The target was riboflavin kinase from Candidatus Roizmanbacteria: MTTFTSHQIKGRGRARKLGYPTINLEIPENLDLKEGVYGVQFMVDEKKYLGAMHYGPSPTFNDEEKTLEVFLIDLKDKAIPETNGKTLRINILKYLREILSFKDIDKLTNQIIEDIREIISLKDD

The starting design was a 65-residue minibinder: MAKATEEQKARLRKMVARVRGKVEGKDPELLRQAEEILDNIEEIPEADFLNILRTLPALLVLGEQ

In silico complex, binder last:
Amino acid sequence: MTTFTSHQIKGRGRARKLGYPTINLEIPENLDLKEGVYGVQFMVDEKKYLGAMHYGPSPTFNDEEKTLEVFLIDLKDKAIPETNGKTLRINILKYLREILSFKDIDKLTNQIIEDIREIISLKDD
Amino acid sequence: MAKATEEQKARLRKMVARVRGKVEGKDPELLRQAEEILDNIEEIPEADFLNILRTLPALLVLGEQ
Repeated sequence: MTTFTSHQIKGRGRARKLGYPTINLEIPENLDLKEGVYGVQFMVDEKKYLGAMHYGPSPTFNDEEKTLEVFLIDLKDKAIPETNGKTLRINILKYLREILSFKDIDKLTNQIIEDIREIISLKDD
Repeated sequence: MAKATEEQKARLRKMVARVRGKVEGKDPELLRQAEEILDNIEEIPEADFLNILRTLPALLVLGEQ
């Protein structure tokens, strides 16, 4: 079981009024994870969230730089967390799959749905 | 600073239509986000495309709970 801490870094772009929260993380120097998509527990200020974590090359940009980001899923009655300047803790719950690039939007949409359903099934801590 | 391409915007419009059809007007937060995406589609940065694209499918699944 892998647990690590990190801090938020600024992403390449962000529409503040649009989209569910994605948090870009500094990659710890000693992180020993294979690239891929993971189900994670994301913790800040004693609060826990479910997330989908992407670790690897950005699928949006044609560069070789690895990114580490968490897309928060379980925000029902929870406020979007204040993460700037705080220590963030990530527990790896499950490796889901490798990072894939999709040109077909229907395939991408279905994959996102499957990922989130699988992550929600992990809610039993 | 680059905006989403015409191909990316077309893909967003298709995804919005597909997901909105699935909820048949019954998920207020999903419908609000869908409207925001369409209202702002010409101003979406290319760098935000995938995050925005993921939002409605995520809301769809959460609404199934």

The site combined a helix, strands and loops of the target. The helix presented a hydrophobic face (Ile105, Leu108, Ile112, Ile113, Ile116 and Ile120) bordered by Asp106 and Arg117. The strands contributed Thr22, His54, Glu69 and Phe71, and the loops supplied Leu18, Gly19, Tyr20 and Ile73. The starting binder laid its third helix across this surface, while its first helix met the target around Ile105 and its second reached the target's Gly19.

All structures and binding effects described here were computed with a model, and none was measured. Each variant was made from, and compared with, the current lead, which at first was the starting design. Mutations always refer to the binder.

## Variant 1: L53E and T55Y

Together, L53E and T55Y were predicted to impair binding severely. Both positions lay on the binder's third helix. Leu53 had rested against the target's Ile105 and Leu108, while Thr55 had sat against the target's Gly19 and hydrogen-bonded to the backbone of its Tyr20.

The variant could not be placed reliably on the target, so its contacts were unknown. A glutamate would be costly to bury among hydrocarbon side chains, and a tyrosine may have been too large for a position so close to the target's backbone. Either could have been responsible, and neither was kept.

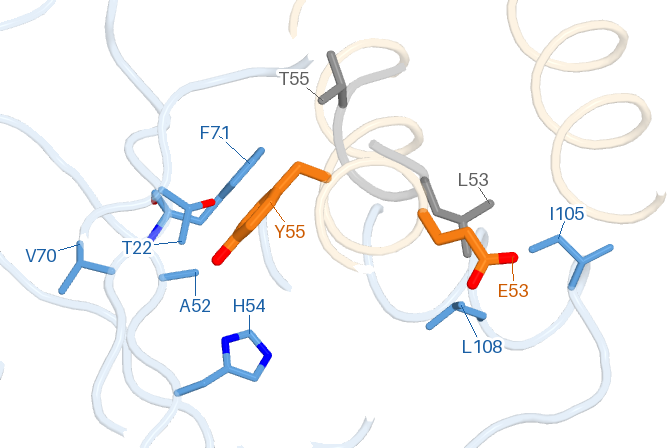
T55Y and L53E laid onto the earlier design's pose near the target's Thr22, Phe71, Ile105 and Leu108, with old side chains gray, new ones orange and target residues blue. In every panel, a dashed line is a polar contact in that particular model; the text goes by what most predictions agree on, which may be fewer bonds.

## Variant 2: R11A and L62E

The pairing of R11A with L62E was predicted to improve binding, and this variant became the current lead. On the binder's first helix, Arg11 had touched the target's Lys103 and Ile105 and hydrogen-bonded to the Lys103 backbone. Alanine kept only the contact with Ile105.

On the third helix, Leu62 had leaned on the target's Tyr20 and Ile73. Glutamate stayed against Tyr20 and formed hydrogen bonds to it and to the backbone of the target's Asp74, although this brought negative charges close together. The new bonds may have outweighed that repulsion, but the gain could not be assigned to either mutation alone.

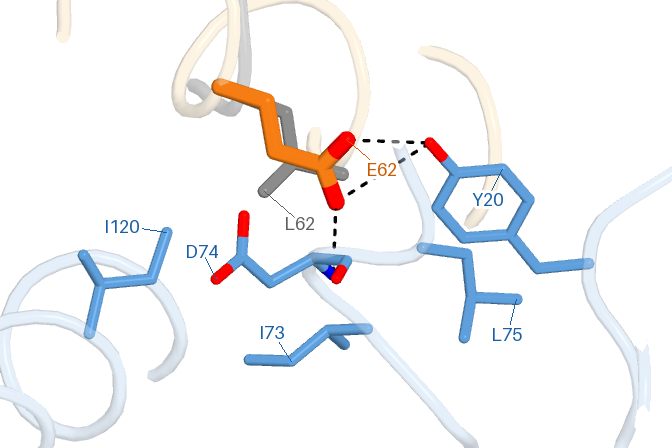
L62E beside the target's Tyr20, Ile73 and Asp74.

## Variant 3: A58D

A58D was predicted to impair binding sharply and was discarded. Ala58, on the binder's third helix, had fitted against the target's aromatic Tyr20 and Phe71. With aspartate there, no dependable bound arrangement emerged. A carboxylate must shed water to enter such a nonpolar space, and these rings probably offered little in return.

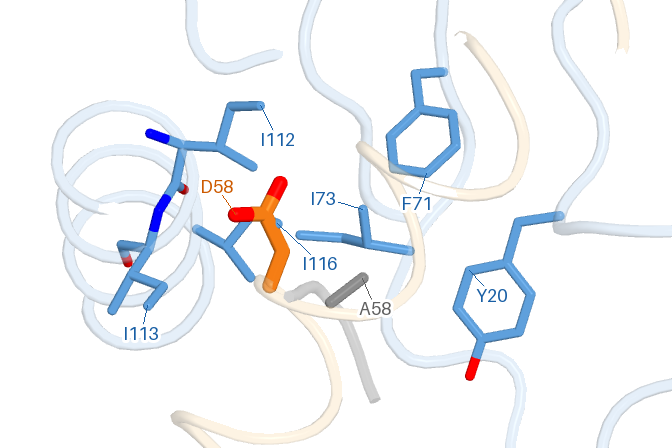
A58D laid onto the earlier design's pose, among the target's Tyr20, Phe71, Ile73 and Ile116.

## Variant 4: P57D

One position earlier on the same helix, P57D was predicted to impair binding greatly, leaving the current lead unchanged. The binder's Pro57 had pressed its ring against the target's Ile112, whereas the aspartate variant had no trustworthy placement. Proline is often discussed for its effect on the backbone, but it also provides a compact nonpolar surface. Replacing that surface with a charge likely suited the target's hydrophobic helix poorly.

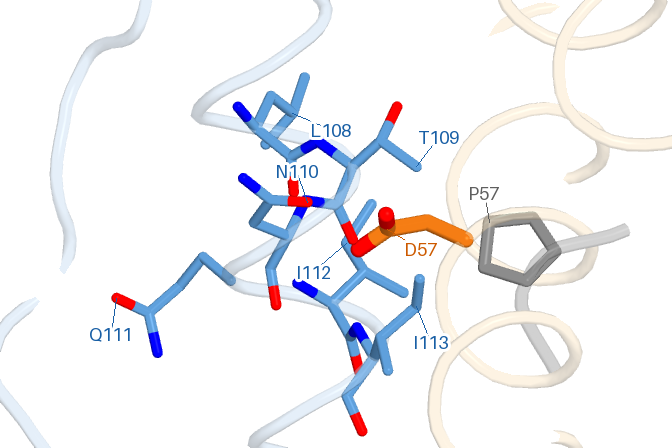
P57D laid onto the earlier design's pose, next to the target's Thr109, Ile112 and Ile113.

## Variant 5: E36K

E36K, a charge reversal on the binder's second helix, was predicted to impair binding severely and was not retained. Glu36 had only grazed the target's Leu18, yet the lysine variant could not be positioned with confidence. So marginal a contact did not explain the size of the loss. A change in the binder's own electrostatics was one possibility.

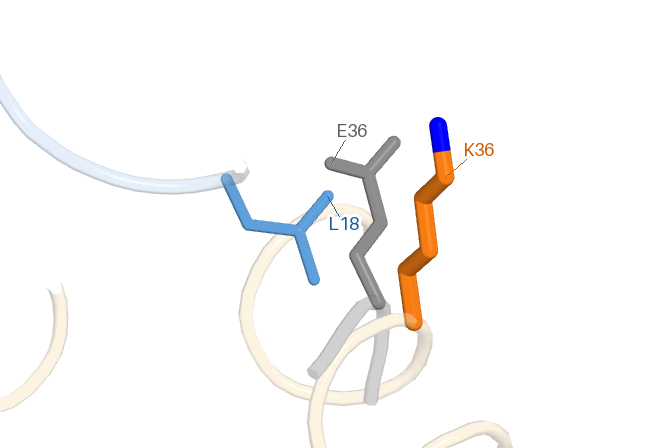
E36K near the target's Leu18.

## Variant 6: M15L and R54M

Combining M15L and R54M was predicted to impair binding, so neither was carried forward. At position 15 on the binder's first helix, methionine and leucine alike just brushed the target's Thr109. On the third helix, Arg54 had lain against the target's Phe71 and Ile112 while forming a salt bridge with its Glu69 and a hydrogen bond with its Thr22.

Met54 preserved the nonpolar contacts but lost the polar ones. Elsewhere, the binder's Arg18 lost its salt bridge and hydrogen bond to the target's Asp106. Removing the charged tip of Arg54 was a plausible cause of the decline, though the variant did not isolate it.

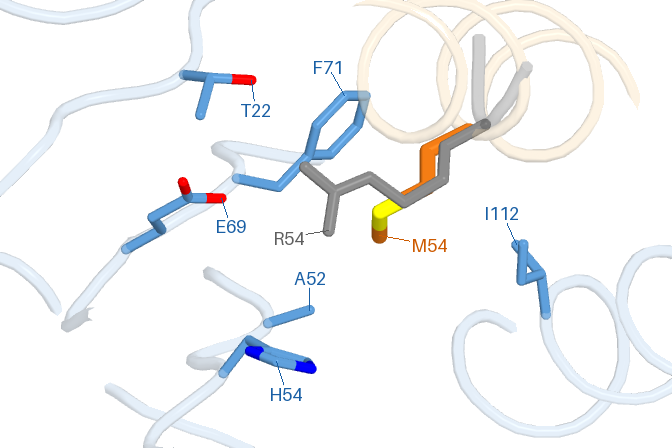
R54M among the target's Thr22, Glu69, Phe71 and Ile112.

## Variant 7: A58V

A58V was predicted to improve binding greatly, and it joined R11A and L62E in the current lead. Valine kept alanine's contacts with the target's Tyr20 and Phe71 and extended to its Ile73 and Ile116. The extra methyl groups appeared to fill hydrophobic space that alanine had left open, a reading that also fitted the poor result with aspartate.

Contacts along the binder's first helix shifted too. Glu7 and Met15 settled against the target's Ile105 and Thr109, respectively, while the binder's Arg18 left the target's Asp106 and approached its like-charged Arg117. The predicted gain came despite that lost salt bridge.

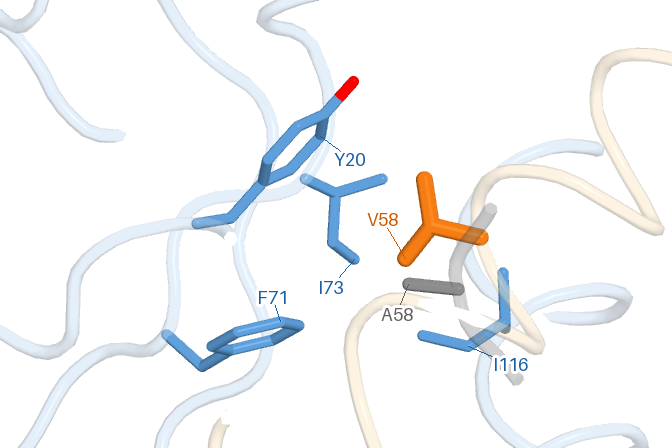
A58V surrounded by the target's Tyr20, Phe71, Ile73 and Ile116.

## Variant 8: V16I and V58A

V16I, together with the reversion V58A, was predicted to impair binding, and the current lead kept both valines. Position 16 on the binder's first helix made no consistent target contact with either side chain. Ala58 still met the target's Tyr20 and Phe71 but no longer reached its Ile73 or Ile116. The binder's Arg18 regained its bonds to the target's Asp106, evidently without making up the difference. This supported the value of filling the space at position 58, although V16I may also have had an effect.

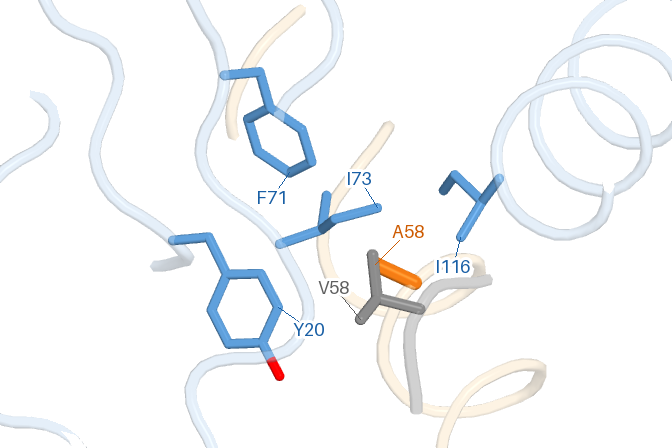
V58A with the target's Tyr20, Phe71, Ile73 and Ile116.

## Variant 9: K22V

On the binder's first helix, K22V was predicted to improve binding and was adopted into the current lead. Neither lysine nor valine made a lasting contact with the target, so the contacts offered no explanation. The effect may have been indirect, perhaps through how the binder's helices sat against one another.

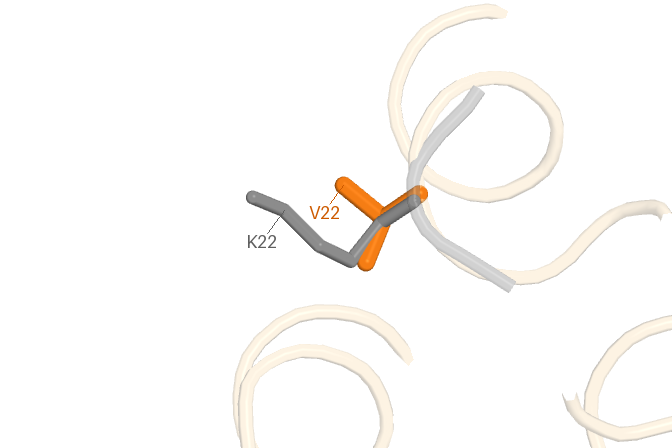
K22V, with no target residue close enough to be drawn.

## Variant 10: E7I and R54I

The double mutation E7I and R54I was predicted to impair binding heavily and was dropped. Glu7, on the binder's first helix, had rested on the target's Ile105, whereas isoleucine only skimmed that residue and the nearby Phe102. The binder's Ile54 kept contact with the target's Phe71 but lost both Ile112 and the salt bridge to Glu69. The binder's Asp27 and Leu30 also parted from the target's Lys76.

Both nonpolar replacements of Arg54 had thus accompanied a decline, suggesting that this spot favored a long side chain with a positive tip. Each had come with a second mutation, so this remained an inference.

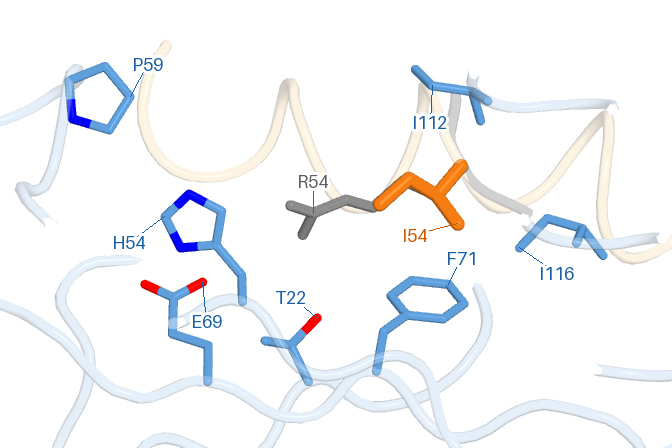
R54I near the target's Thr22, Glu69, Phe71 and Ile112.

## Variant 11: L53T and T55S

When introduced together, L53T and T55S were predicted to impair binding severely, and the current lead stood. The binder's Leu53 had contacted the target's Leu108, and its Thr55 had nestled against the target's Gly19 and Tyr20, hydrogen-bonding to the Tyr20 backbone. No reliable complex was obtained for the variant.

Serine retained a hydroxyl but lacked threonine's methyl group, while threonine at position 53 was shorter and more polar than leucine. Taken with variant 1, this suggested that at least one of these positions needed a close match in size and polarity.

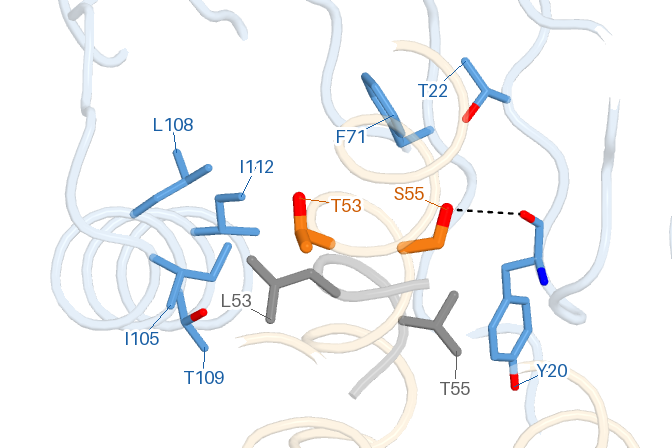
T55S and L53T with the target's Tyr20, Thr22, Ile105 and Leu108.

## Variant 12: E36W

E36W was predicted to impair binding strongly and was set aside. Tryptophan lay against the target's Leu18, as glutamate did in the current lead. Around it, however, the binder lost the hydrogen bond from Gln33 to the target's Tyr20, along with the contacts of Leu30 and Ile44 with the target's Lys76 and Leu18, respectively.

The bulky ring may have disturbed the seating of the second helix. Since lysine had also fared badly, the loss of glutamate itself could have mattered in both cases.

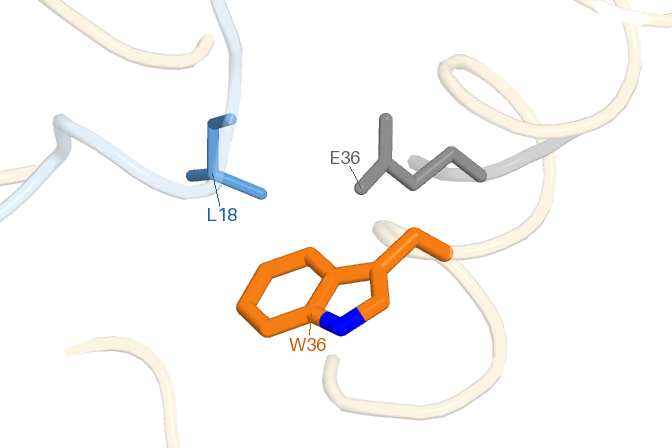
E36W beside the target's Leu18.

## Variant 13: Q65F

At the binder's C-terminus, Q65F was predicted to impair binding, so glutamine stayed. Gln65 had scarcely reached the target's Ile120, and phenylalanine made fuller contact with it. The binder's Arg18 also no longer sat close to the target's Arg117. Both changes looked favorable and so did not account for the result, a reminder that an added hydrophobic contact need not make a better design.

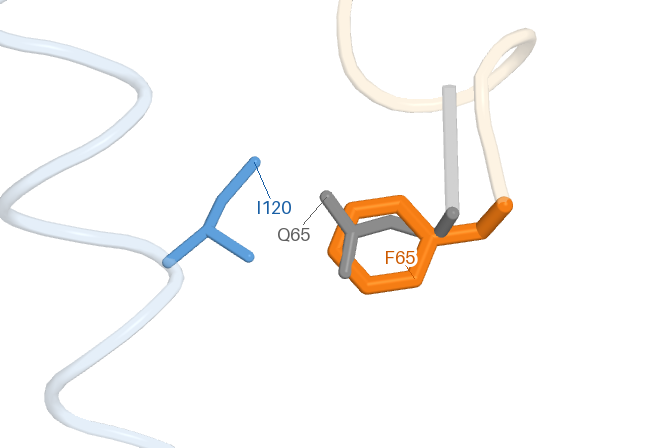
Q65F next to the target's Ile120.

## Variant 14: A2E and E62L

A2E and the reversion E62L were predicted to leave binding essentially unchanged, and neither was adopted. Position 2, in the binder's opening loop, had no stable target contact before or after. Glu62 by now only brushed the target's Ile73 and Ile120, without the hydrogen bonds seen in variant 2, and leucine rested on Ile120. Unless the mutations offset each other, position 62 tolerated either side chain in this background. A residue's role can change as the design around it changes.

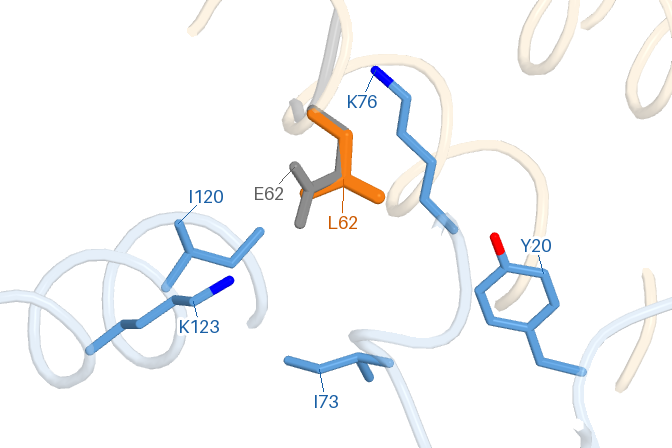
E62L near the target's Tyr20, Ile73 and Ile120.

## Variant 15: P57F

P57F was predicted to impair binding by a wide margin, and proline was retained. Phenylalanine kept proline's contacts with the target's Ile112 and Ile113 and added its Thr109. Meanwhile, the binder's Met15 lost the target's Thr109 and Ile113, and its Lys14 lost a salt bridge to the target's Asp106.

The large ring may therefore have crowded the first helix away from the target. Alongside P57D, this pointed to a need for a compact nonpolar residue, or possibly for proline's particular backbone geometry.

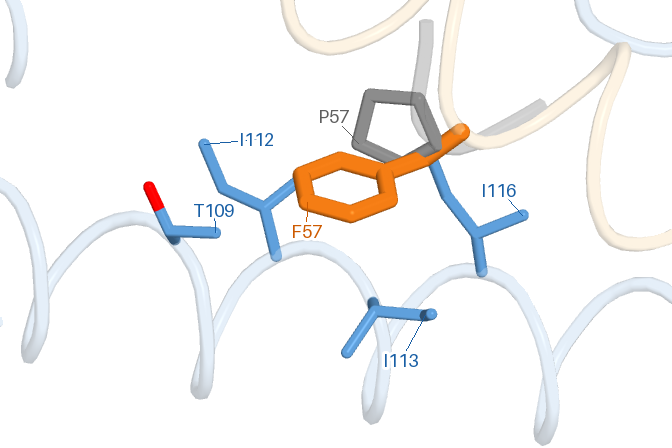
P57F with the target's Thr109, Ile112, Ile113 and Ile116.

## Variant 16: I52V

With I52V, predicted binding stayed about the same, and the current lead kept isoleucine. Both side chains reached from the binder's third helix to the target's Leu18. Valine preserved the branched, nonpolar character, so isoleucine's extra carbon apparently contributed little.

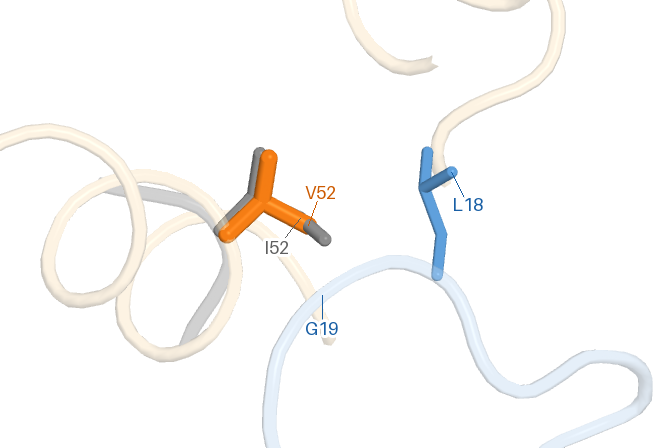
I52V beside the target's Leu18 and Gly19.

## Variant 17: L59N

Further along the third helix, L59N was predicted to impair binding drastically and was not kept. The binder's Leu59 had lain against the target's Tyr20, while the asparagine variant gave no credible bound position. Asparagine is roughly similar to leucine in shape but ends in a polar amide, so the likely problem was the loss of nonpolar surface against the tyrosine.

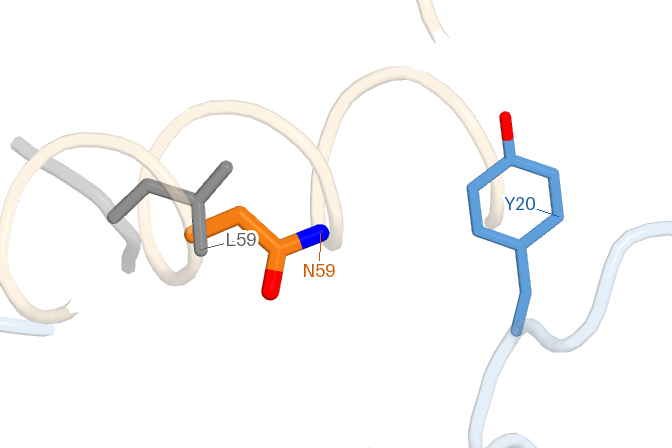
L59N next to the target's Tyr20.

## The final design and the target's preferences

The best design was variant 9, which carried R11A, K22V, A58V and L62E: MAKATEEQKAALRKMVARVRGVVEGKDPELLRQAEEILDNIEEIPEADFLNILRTLPVLLVEGEQ

It was predicted to bind far better than the starting design, and its interface was modelled with confidence.

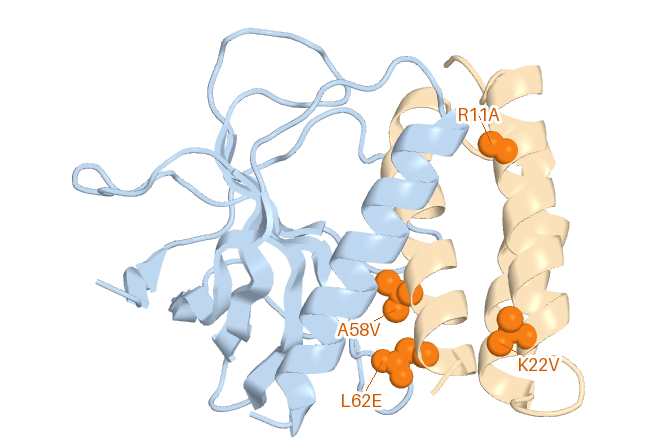
The whole final complex, with the target pale blue, the binder pale orange and the side chains that differ from the start as orange spheres.

The predictions favored an interface carried by the binder's third helix, with nonpolar side chains sized to their spaces. The clearest case was Val58, which reached the target's Tyr20, Phe71, Ile73 and Ile116. Beside it, they favored compact Pro57 against the target's Ile112 and Ile113, and hydrophobic Leu59 against its Tyr20. Paired mutations gave less direct support for Leu53 against the target's Leu108, Thr55 bonded to its Tyr20 backbone, and long, positive Arg54 paired with its Glu69.

Beyond that helix, the predictions preferred Val22, Glu36 and Gln65 in the binder, for reasons the contacts did not settle. Binder position 52 accepted isoleucine or valine, and position 62 appeared to accept glutamate or leucine. The changes to avoid, by these predictions, were charged or polar side chains at positions 57 to 59, large aromatic rings at 36, 57 or 65, a charge reversal at 36, and probably the removal of the positive charge at 54.